The target is a CoxG family protein from Hyphomicrobiales.

Target sequence: MELYDEVAINASPKQVYAALNDLDVLKRCIPGCGGLQRLSDTELEAMVVLKIGPIKARFSGIVKLDQSGAPESFSLSGHGNGGMAGHVRGGAQVTLVADGVDRTILRYGARAEVGGKLAQLGNRLVQSTARTLSAKFFETFAVVAGGNAVQAIKR

Starting minibinder: SNLSAARSKYAALAAEGEKIAMYFLLSPTKEAFKSSNWKEELEEIQDSLDEENPNGRFFYDVLKKAKNGEISGDEALEILKKRIESQ

In silico complex, binder last:
Amino acid sequence: MELYDEVAINASPKQVYAALNDLDVLKRCIPGCGGLQRLSDTELEAMVVLKIGPIKARFSGIVKLDQSGAPESFSLSGHGNGGMAGHVRGGAQVTLVADGVDRTILRYGARAEVGGKLAQLGNRLVQSTARTLSAKFFETFAVVAGGNAVQAIKR
Amino acid sequence: SNLSAARSKYAALAAEGEKIAMYFLLSPTKEAFKSSNWKEELEEIQDSLDEENPNGRFFYDVLKKAKNGEISGDEALEILKKRIESQ
């Protein structure tokens, strides 16, 4: 499964890149985030509760970061275990393009593969869920990274 | 317009996903009713349901009735199948 999209953010690329690497920002943006801890410069541990229609599944796993393209690009890959629901593996690539002063076009591509019982749900449900979660993430992220007056700091 | 058509497609996809996920739950539910630990297994299925989702709440409540002896396992499965097919 693959998806691609973009979002406009009212912040400079440098500010956007910094926000993408801020764990407090990420915790606020990840739907269902139950925990996010840095294990090293390049690894995070995450625990997330996902809602897939009538199903609620808890996932935990490791995310590896690739910051070698800073500050213009950023990628990640990882895997998660959801017990009865199965497991997921995937990655994302983010590119930041300046759109004037203090404005950025964030372009992202994402891939996911599901296994175990999740694979029985089929590509349509997986793709719909991934698209919904990505949209929620970046909608919140655009407000937090760009909407300075909207209380990104009151957390 | 393209925007209205896109919204209609997303709504249809979401509805199909609800139905697929409900069918996904039937198999483990049927197997749970065959188990000597069937109440515990139904509780595990209930723990994976989102009670804030109307179909999740419906599924949860049907399994609760079966655990309480108000309906049989076969009756519960039939009720769940009918709910899914009415979607």

Every structure and outcome here comes from computation, and none has been confirmed by experiment.

The first candidate makes the mutations E16→M and E18→P in helix 1 of the starting binder, our initial parent sequence. E16 forms a salt bridge with target R124, and E18 rests against target G53. Does the pair weaken binding?

Result: Yes, predicted binding weakens, so the parent sequence stays. No reliable bound structure emerges. Methionine cannot keep the salt bridge and proline tends to disrupt helices, so either could be responsible.

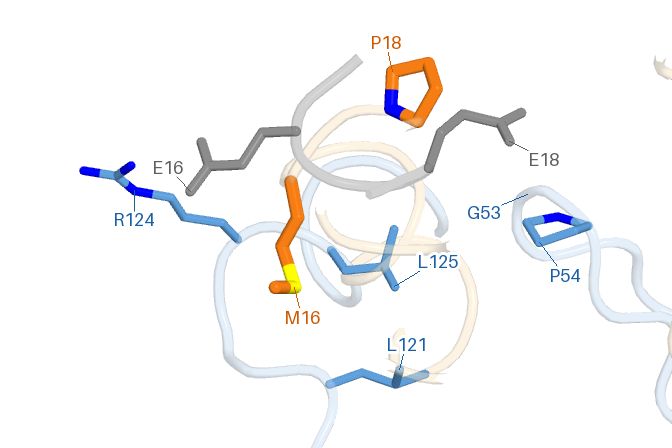
E16→M and E18→P overlaid on the parent's pose near target G53 and R124, with old side chains gray, new ones orange and target residues blue. The close-ups each come from a single predicted structure, whose polar contacts are dashed; the discussion ignores those that don't recur across predictions.

Binder I45, in helix 2, has no consistent contact with the target. Is the I45→V candidate a stronger binder than the parent sequence, or a weaker one?

Result: Neither; it is predicted to bind about equally and is not kept. The shorter valine finds no steady partner either.

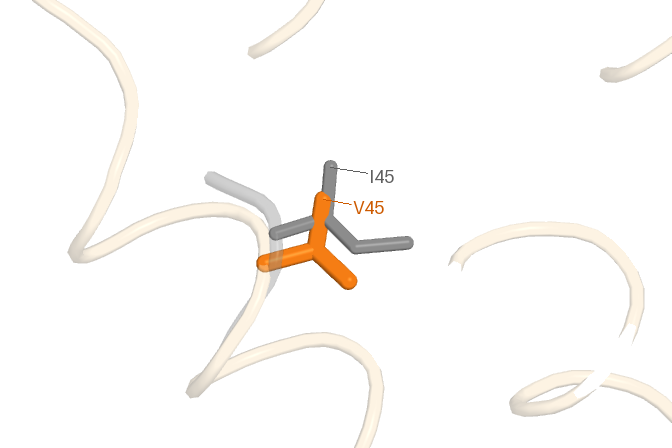
I45→V, with no target residue close enough to draw.

In helix 1, I20 grazes target L121, A21 meets target P54 and I55, and F24 lies against target I55 and L121. True or false: combining I20→E, A21→I and F24→L would outperform the parent sequence?

Result: False, the two roughly tie in prediction, and the parent stays. Binder E20 still grazes target L121, I21 reaches target I52, P54, L121 and L125, and L24 meets target Q120 and L121. The binder shifts, with target I55 trading binder L25 for D50. Gains and losses may cancel.

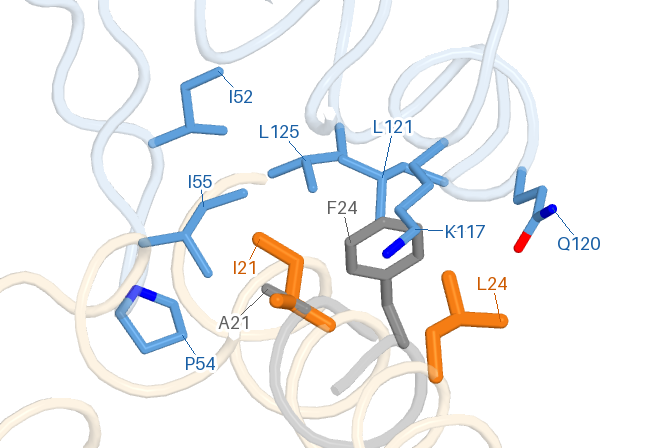
A21→I and F24→L among target I52, P54, I55, Q120, L121 and L125.

Binder E16 pairs with target R124, while L49, in the loop after helix 2, only brushes target P54 and K56. How do E16→K and L49→K affect recognition?

Result: Predicted recognition suffers badly, with no dependable binding arrangement, and both are dropped. Each lysine puts a positive charge near a positive target residue, so repulsion is plausible.

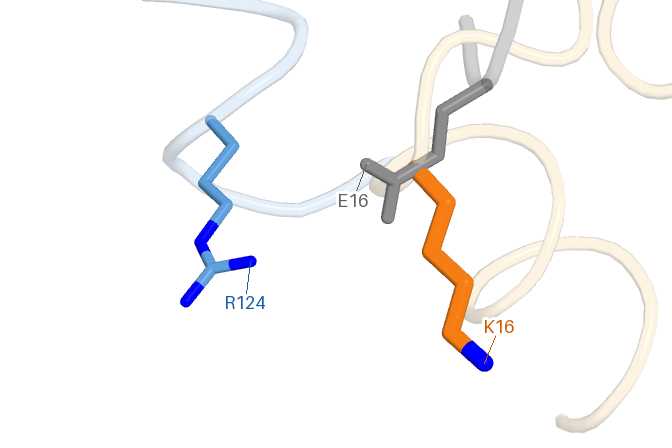
E16→K beside target R124.

Binder loop residue D50 lies against target K51, forms a salt bridge with it, and shares a backbone hydrogen bond with target P54. Binder E16 and E18 contact target R124 and G53, respectively. Could E16→R, E18→D and D50→E boost binding?

Result: No, predicted binding falls sharply, and the parent stays. The binder cannot be placed reliably. Arginine may repel target R124, and the longer glutamate may fit the loop poorly, but their effects cannot be separated.

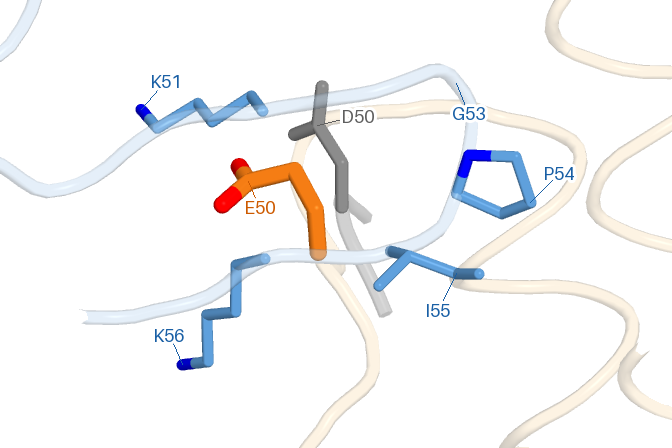
D50→E near target K51, P54 and K56.

The next candidate carries only L49→Q, at the loop leucine that lightly touches target P54 and K56. Does it hurt binding?

Result: Yes, it hurts predicted binding severely and is discarded. No convincing complex forms. Such faint contacts don't explain so large a loss; perhaps a hydrophobic side chain here holds the binder's own loop in shape.

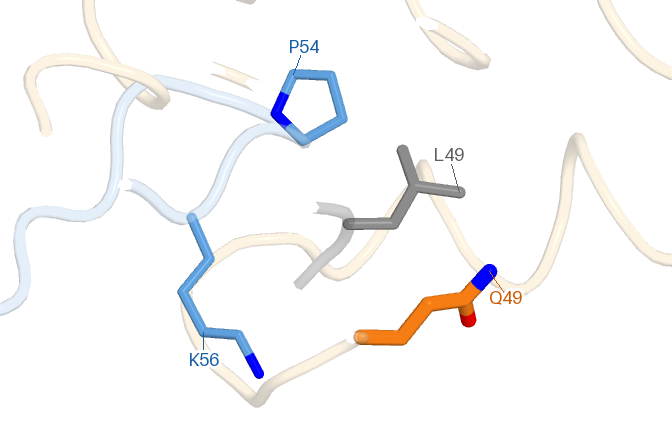
L49→Q overlaid on the parent's pose beside target P54 and K56.

Binder E16 bridges to target R124, A21 nestles against target P54 and I55, and D47, in helix 2, skims target K56. Do E16→R, A21→L and D47→S weaken binding?

Result: Yes, computed binding is far weaker, with no trustworthy placement, and none is kept. Every candidate that replaces E16 has lost ground, which suggests its salt bridge matters, although other mutations always come along.

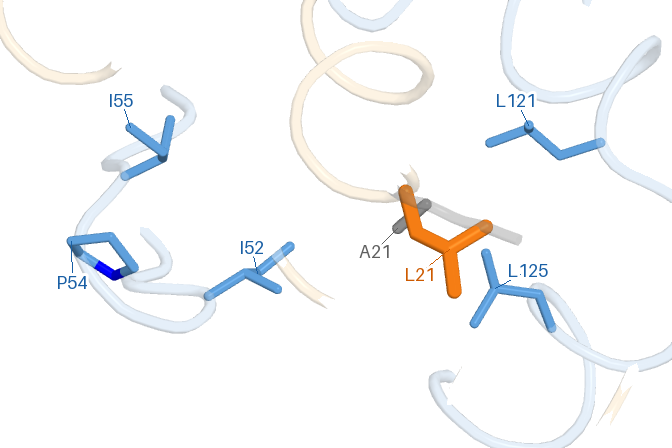
A21→L among target I52, P54, I55, L121 and L125.

Binder S48, at the end of helix 2, shares a backbone hydrogen bond with target K56, and E18 touches target G53. Do E18→N and S48→L make a stronger binder or a weaker one?

Result: Neither; modelled binding is about the same, and the parent stays. Binder L48 keeps the backbone bond, which needs no particular side chain, and reaches target M84. N18 only grazes target G53 and P54, possibly offsetting that gain.

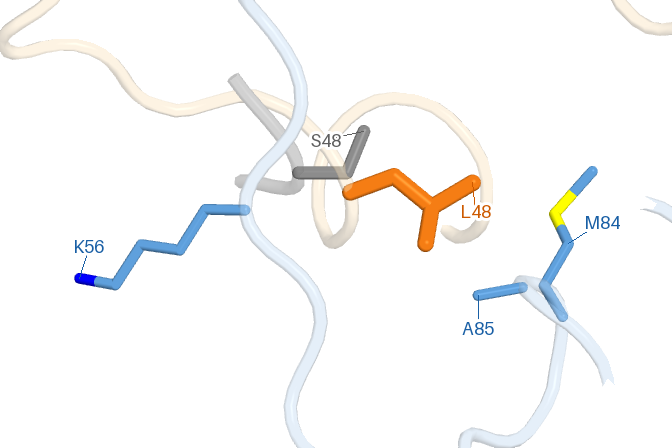
S48→L near target K56, M84 and A85.

In helix 1, L25 leans on target I55, while the loop's D50 holds target K51 and P54. True or false: L25→R with D50→E would beat the parent sequence?

Result: False, it is predicted to do far worse and is dropped. Its bound position is uncertain. Arginine may suit the hydrophobic contact poorly, and D50→E, now present in two large losses, is also suspect.

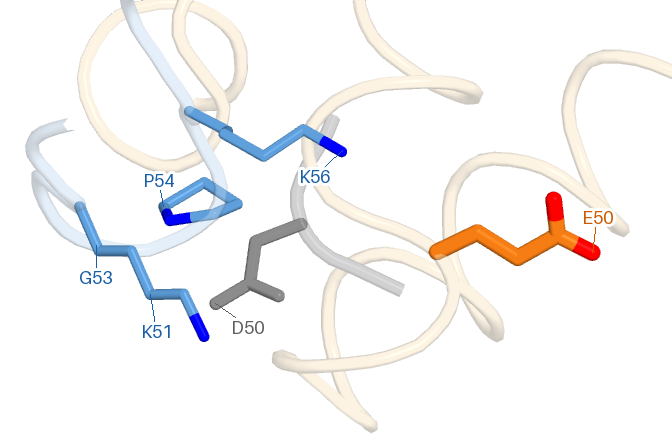
D50→E overlaid on the parent's pose near target K51, G53, P54 and K56.

Also in helix 1, G17 scarcely reaches target L125, and P28 has no steady target partner. What do G17→H and P28→L do to recognition?

Result: Predicted recognition improves, and this candidate becomes the parent sequence. Binder H17 now rests on target L125, and L28 on target K117. The larger side chains may fill empty space, and replacing glycine and proline may steady the helix. Neither mutation can take sole credit.

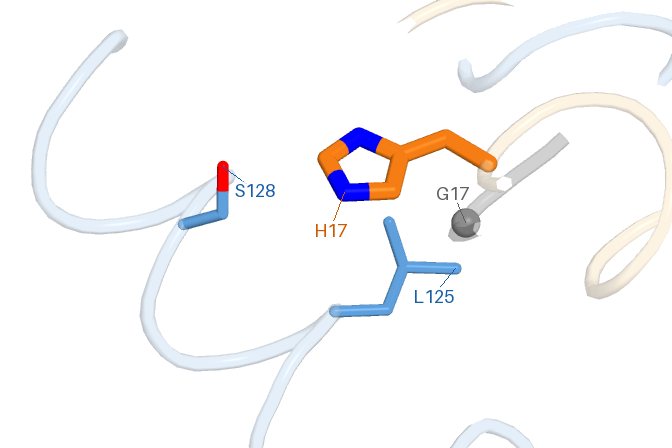
G17→H beside target L125 and S128.

Binder E41, in helix 2, makes glancing contact with target M84, as L49 does with target P54 and K56. Could E41→D and L49→R boost binding?

Result: No, expected binding drops steeply, with no credible complex, so the parent stays. Arginine joins lysine and glutamine as polar replacements for binder L49 in poor candidates, consistent with a hydrophobic role there.

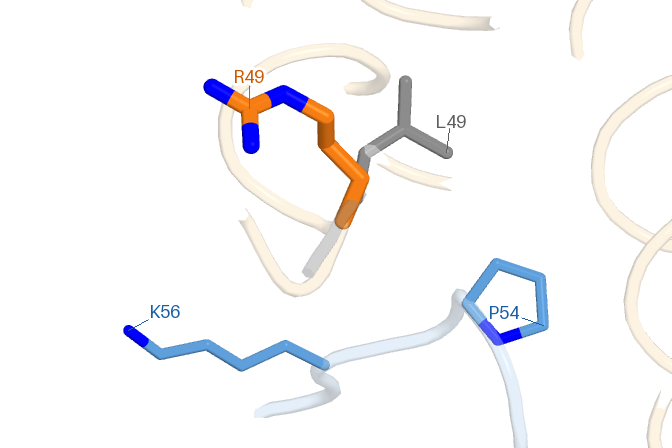
L49→R beside target P54 and K56.

Binder S48 bonds to the backbone of target K56, loop residue E52 forms a salt bridge with target K51, and G56, in helix 3, brushes target P54. Do S48→Y, E52→Q and G56→M hurt binding?

Result: Yes, they greatly hurt modelled binding and are discarded. No reliable arrangement is found. Glutamine gives up the charge pairing, and the two bulky replacements may crowd the interface.

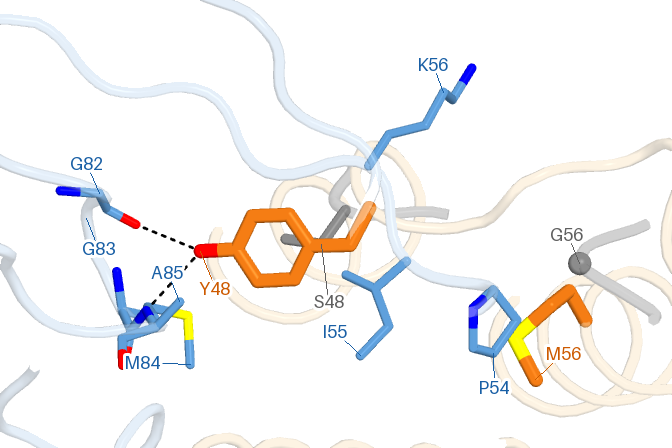
S48→Y and G56→M near target P54, K56 and M84.

Another candidate combines E41→K, S48→N and L49→I. In the parent, E41 skims target M84, S48 shares its backbone bond with target K56, and L49 grazes target P54 and K56. Does this trio weaken binding?

Result: No, it strengthens predicted binding, and all three join the parent sequence. Binder N48 keeps the backbone bond and adds a hydrogen bond to the backbone of target K56. I49 retains leucine's light contacts and hydrophobic character. K41 has no steady target contact, and binder E18 leaves target G53. The added bond may help, though no mutation is tested alone.

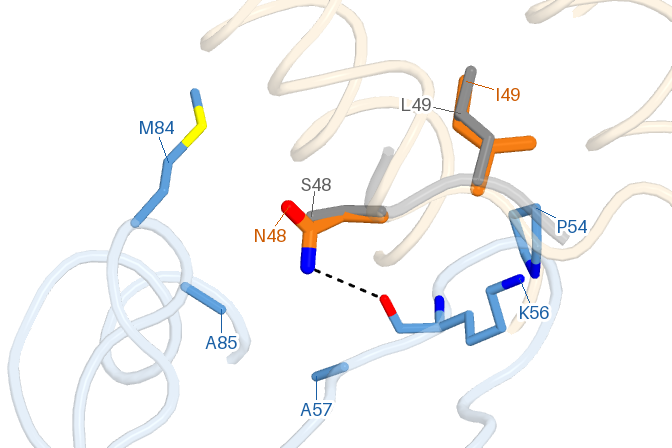
S48→N and L49→I near target P54, K56 and M84.

Binder loop residue N53 hydrogen-bonds to the backbone of target G53 and sits against target P54. Does N53→D give a stronger binder or a weaker one?

Result: Neither; computed binding is about level, and the mutation is not kept. D53 loses the hydrogen bond but touches both target residues, while binder E31 gains a salt bridge with target K117. These changes may balance.

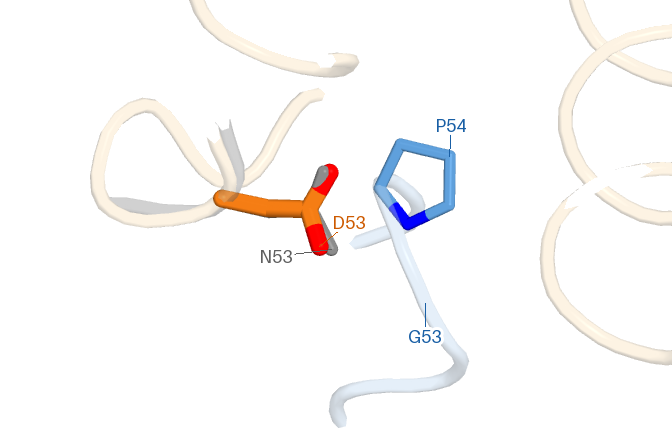
N53→D beside target G53 and P54.

In helix 1, F24 now contacts target I55, K117, L118, Q120 and L121, and L28 contacts target M84 and K117. True or false: F24→M with L28→H would outperform the parent sequence?

Result: False, it is predicted to underperform, and the parent stays. Binder M24 loses target L118 and Q120, while H28 loses target M84. Slimmer methionine and more polar histidine probably cover this largely hydrophobic surface less well.

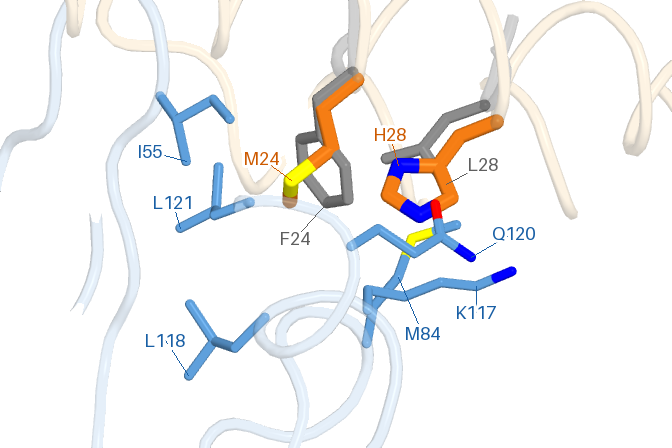
F24→M and L28→H among target I55, M84, K117, L118, Q120 and L121.

I45→V comes up again in helix 2, this time in a parent whose I45 rests against target M84. How does it affect recognition here?

Result: Predicted recognition improves, and the mutation is kept. V45 still meets target M84. Binder F24 trades target Q120 for A85, and binder S27 gains hydrogen bonds to target K117 and Q120. Binder N48 loses its extra bond, and N53 its bond to target G53. The smaller valine may let the helices settle differently. Since the same mutation was neutral earlier, its value appears to depend on its surroundings.

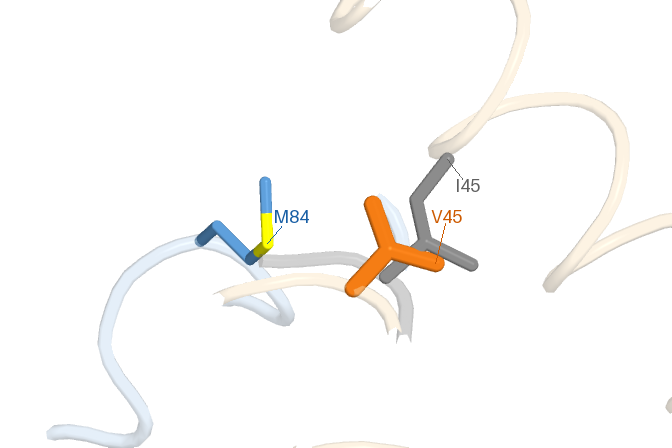
I45→V beside target M84.

That candidate is the best overall. It carries G17→H, P28→L, E41→K, I45→V, S48→N and L49→I, has a confidently modelled interface, and is predicted to bind far better than the start.

Final sequence: SNLSAARSKYAALAAEHEKIAMYFLLSLTKEAFKSSNWKEKLEEVQDNIDEENPNGRFFYDVLKKAKNGEISGDEALEILKKRIESQ

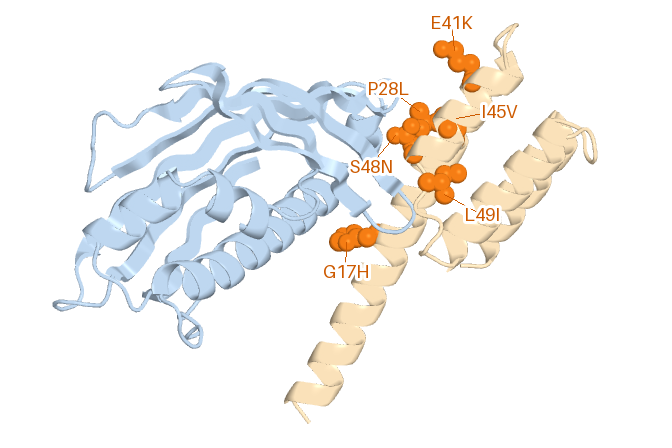
The whole final complex, with the target pale blue, the binder pale orange and side chains that differ from the start as orange spheres.

Against this target, the predictions favor a mostly hydrophobic face on helix 1. Binder I20, A21, F24 and L25 cover the target patch around P54, I55, L118, L121 and L125, with the aromatic F24 reaching most widely. H17 and L28 extend that face to target L125, M84 and K117. Polar contacts flank it: acidic E16 pairs with target R124, and S27 bonds to target K117 and Q120.

In helix 2 and the following loop, they favor a compact valine at 45 against target M84, backbone bonds from binder 48 and 50 to target K56 and P54, and acidic D50 and E52 beside target K51. Binder position 49 does best with leucine or isoleucine, despite hardly touching the target.

The clearest thing to avoid is a polar or charged residue at binder 49. More tentatively, because these mutations come in groups, the predictions disfavor removing the binder's negative charge at 16 or 52, lengthening D50, or placing proline at 18 or arginine at 25.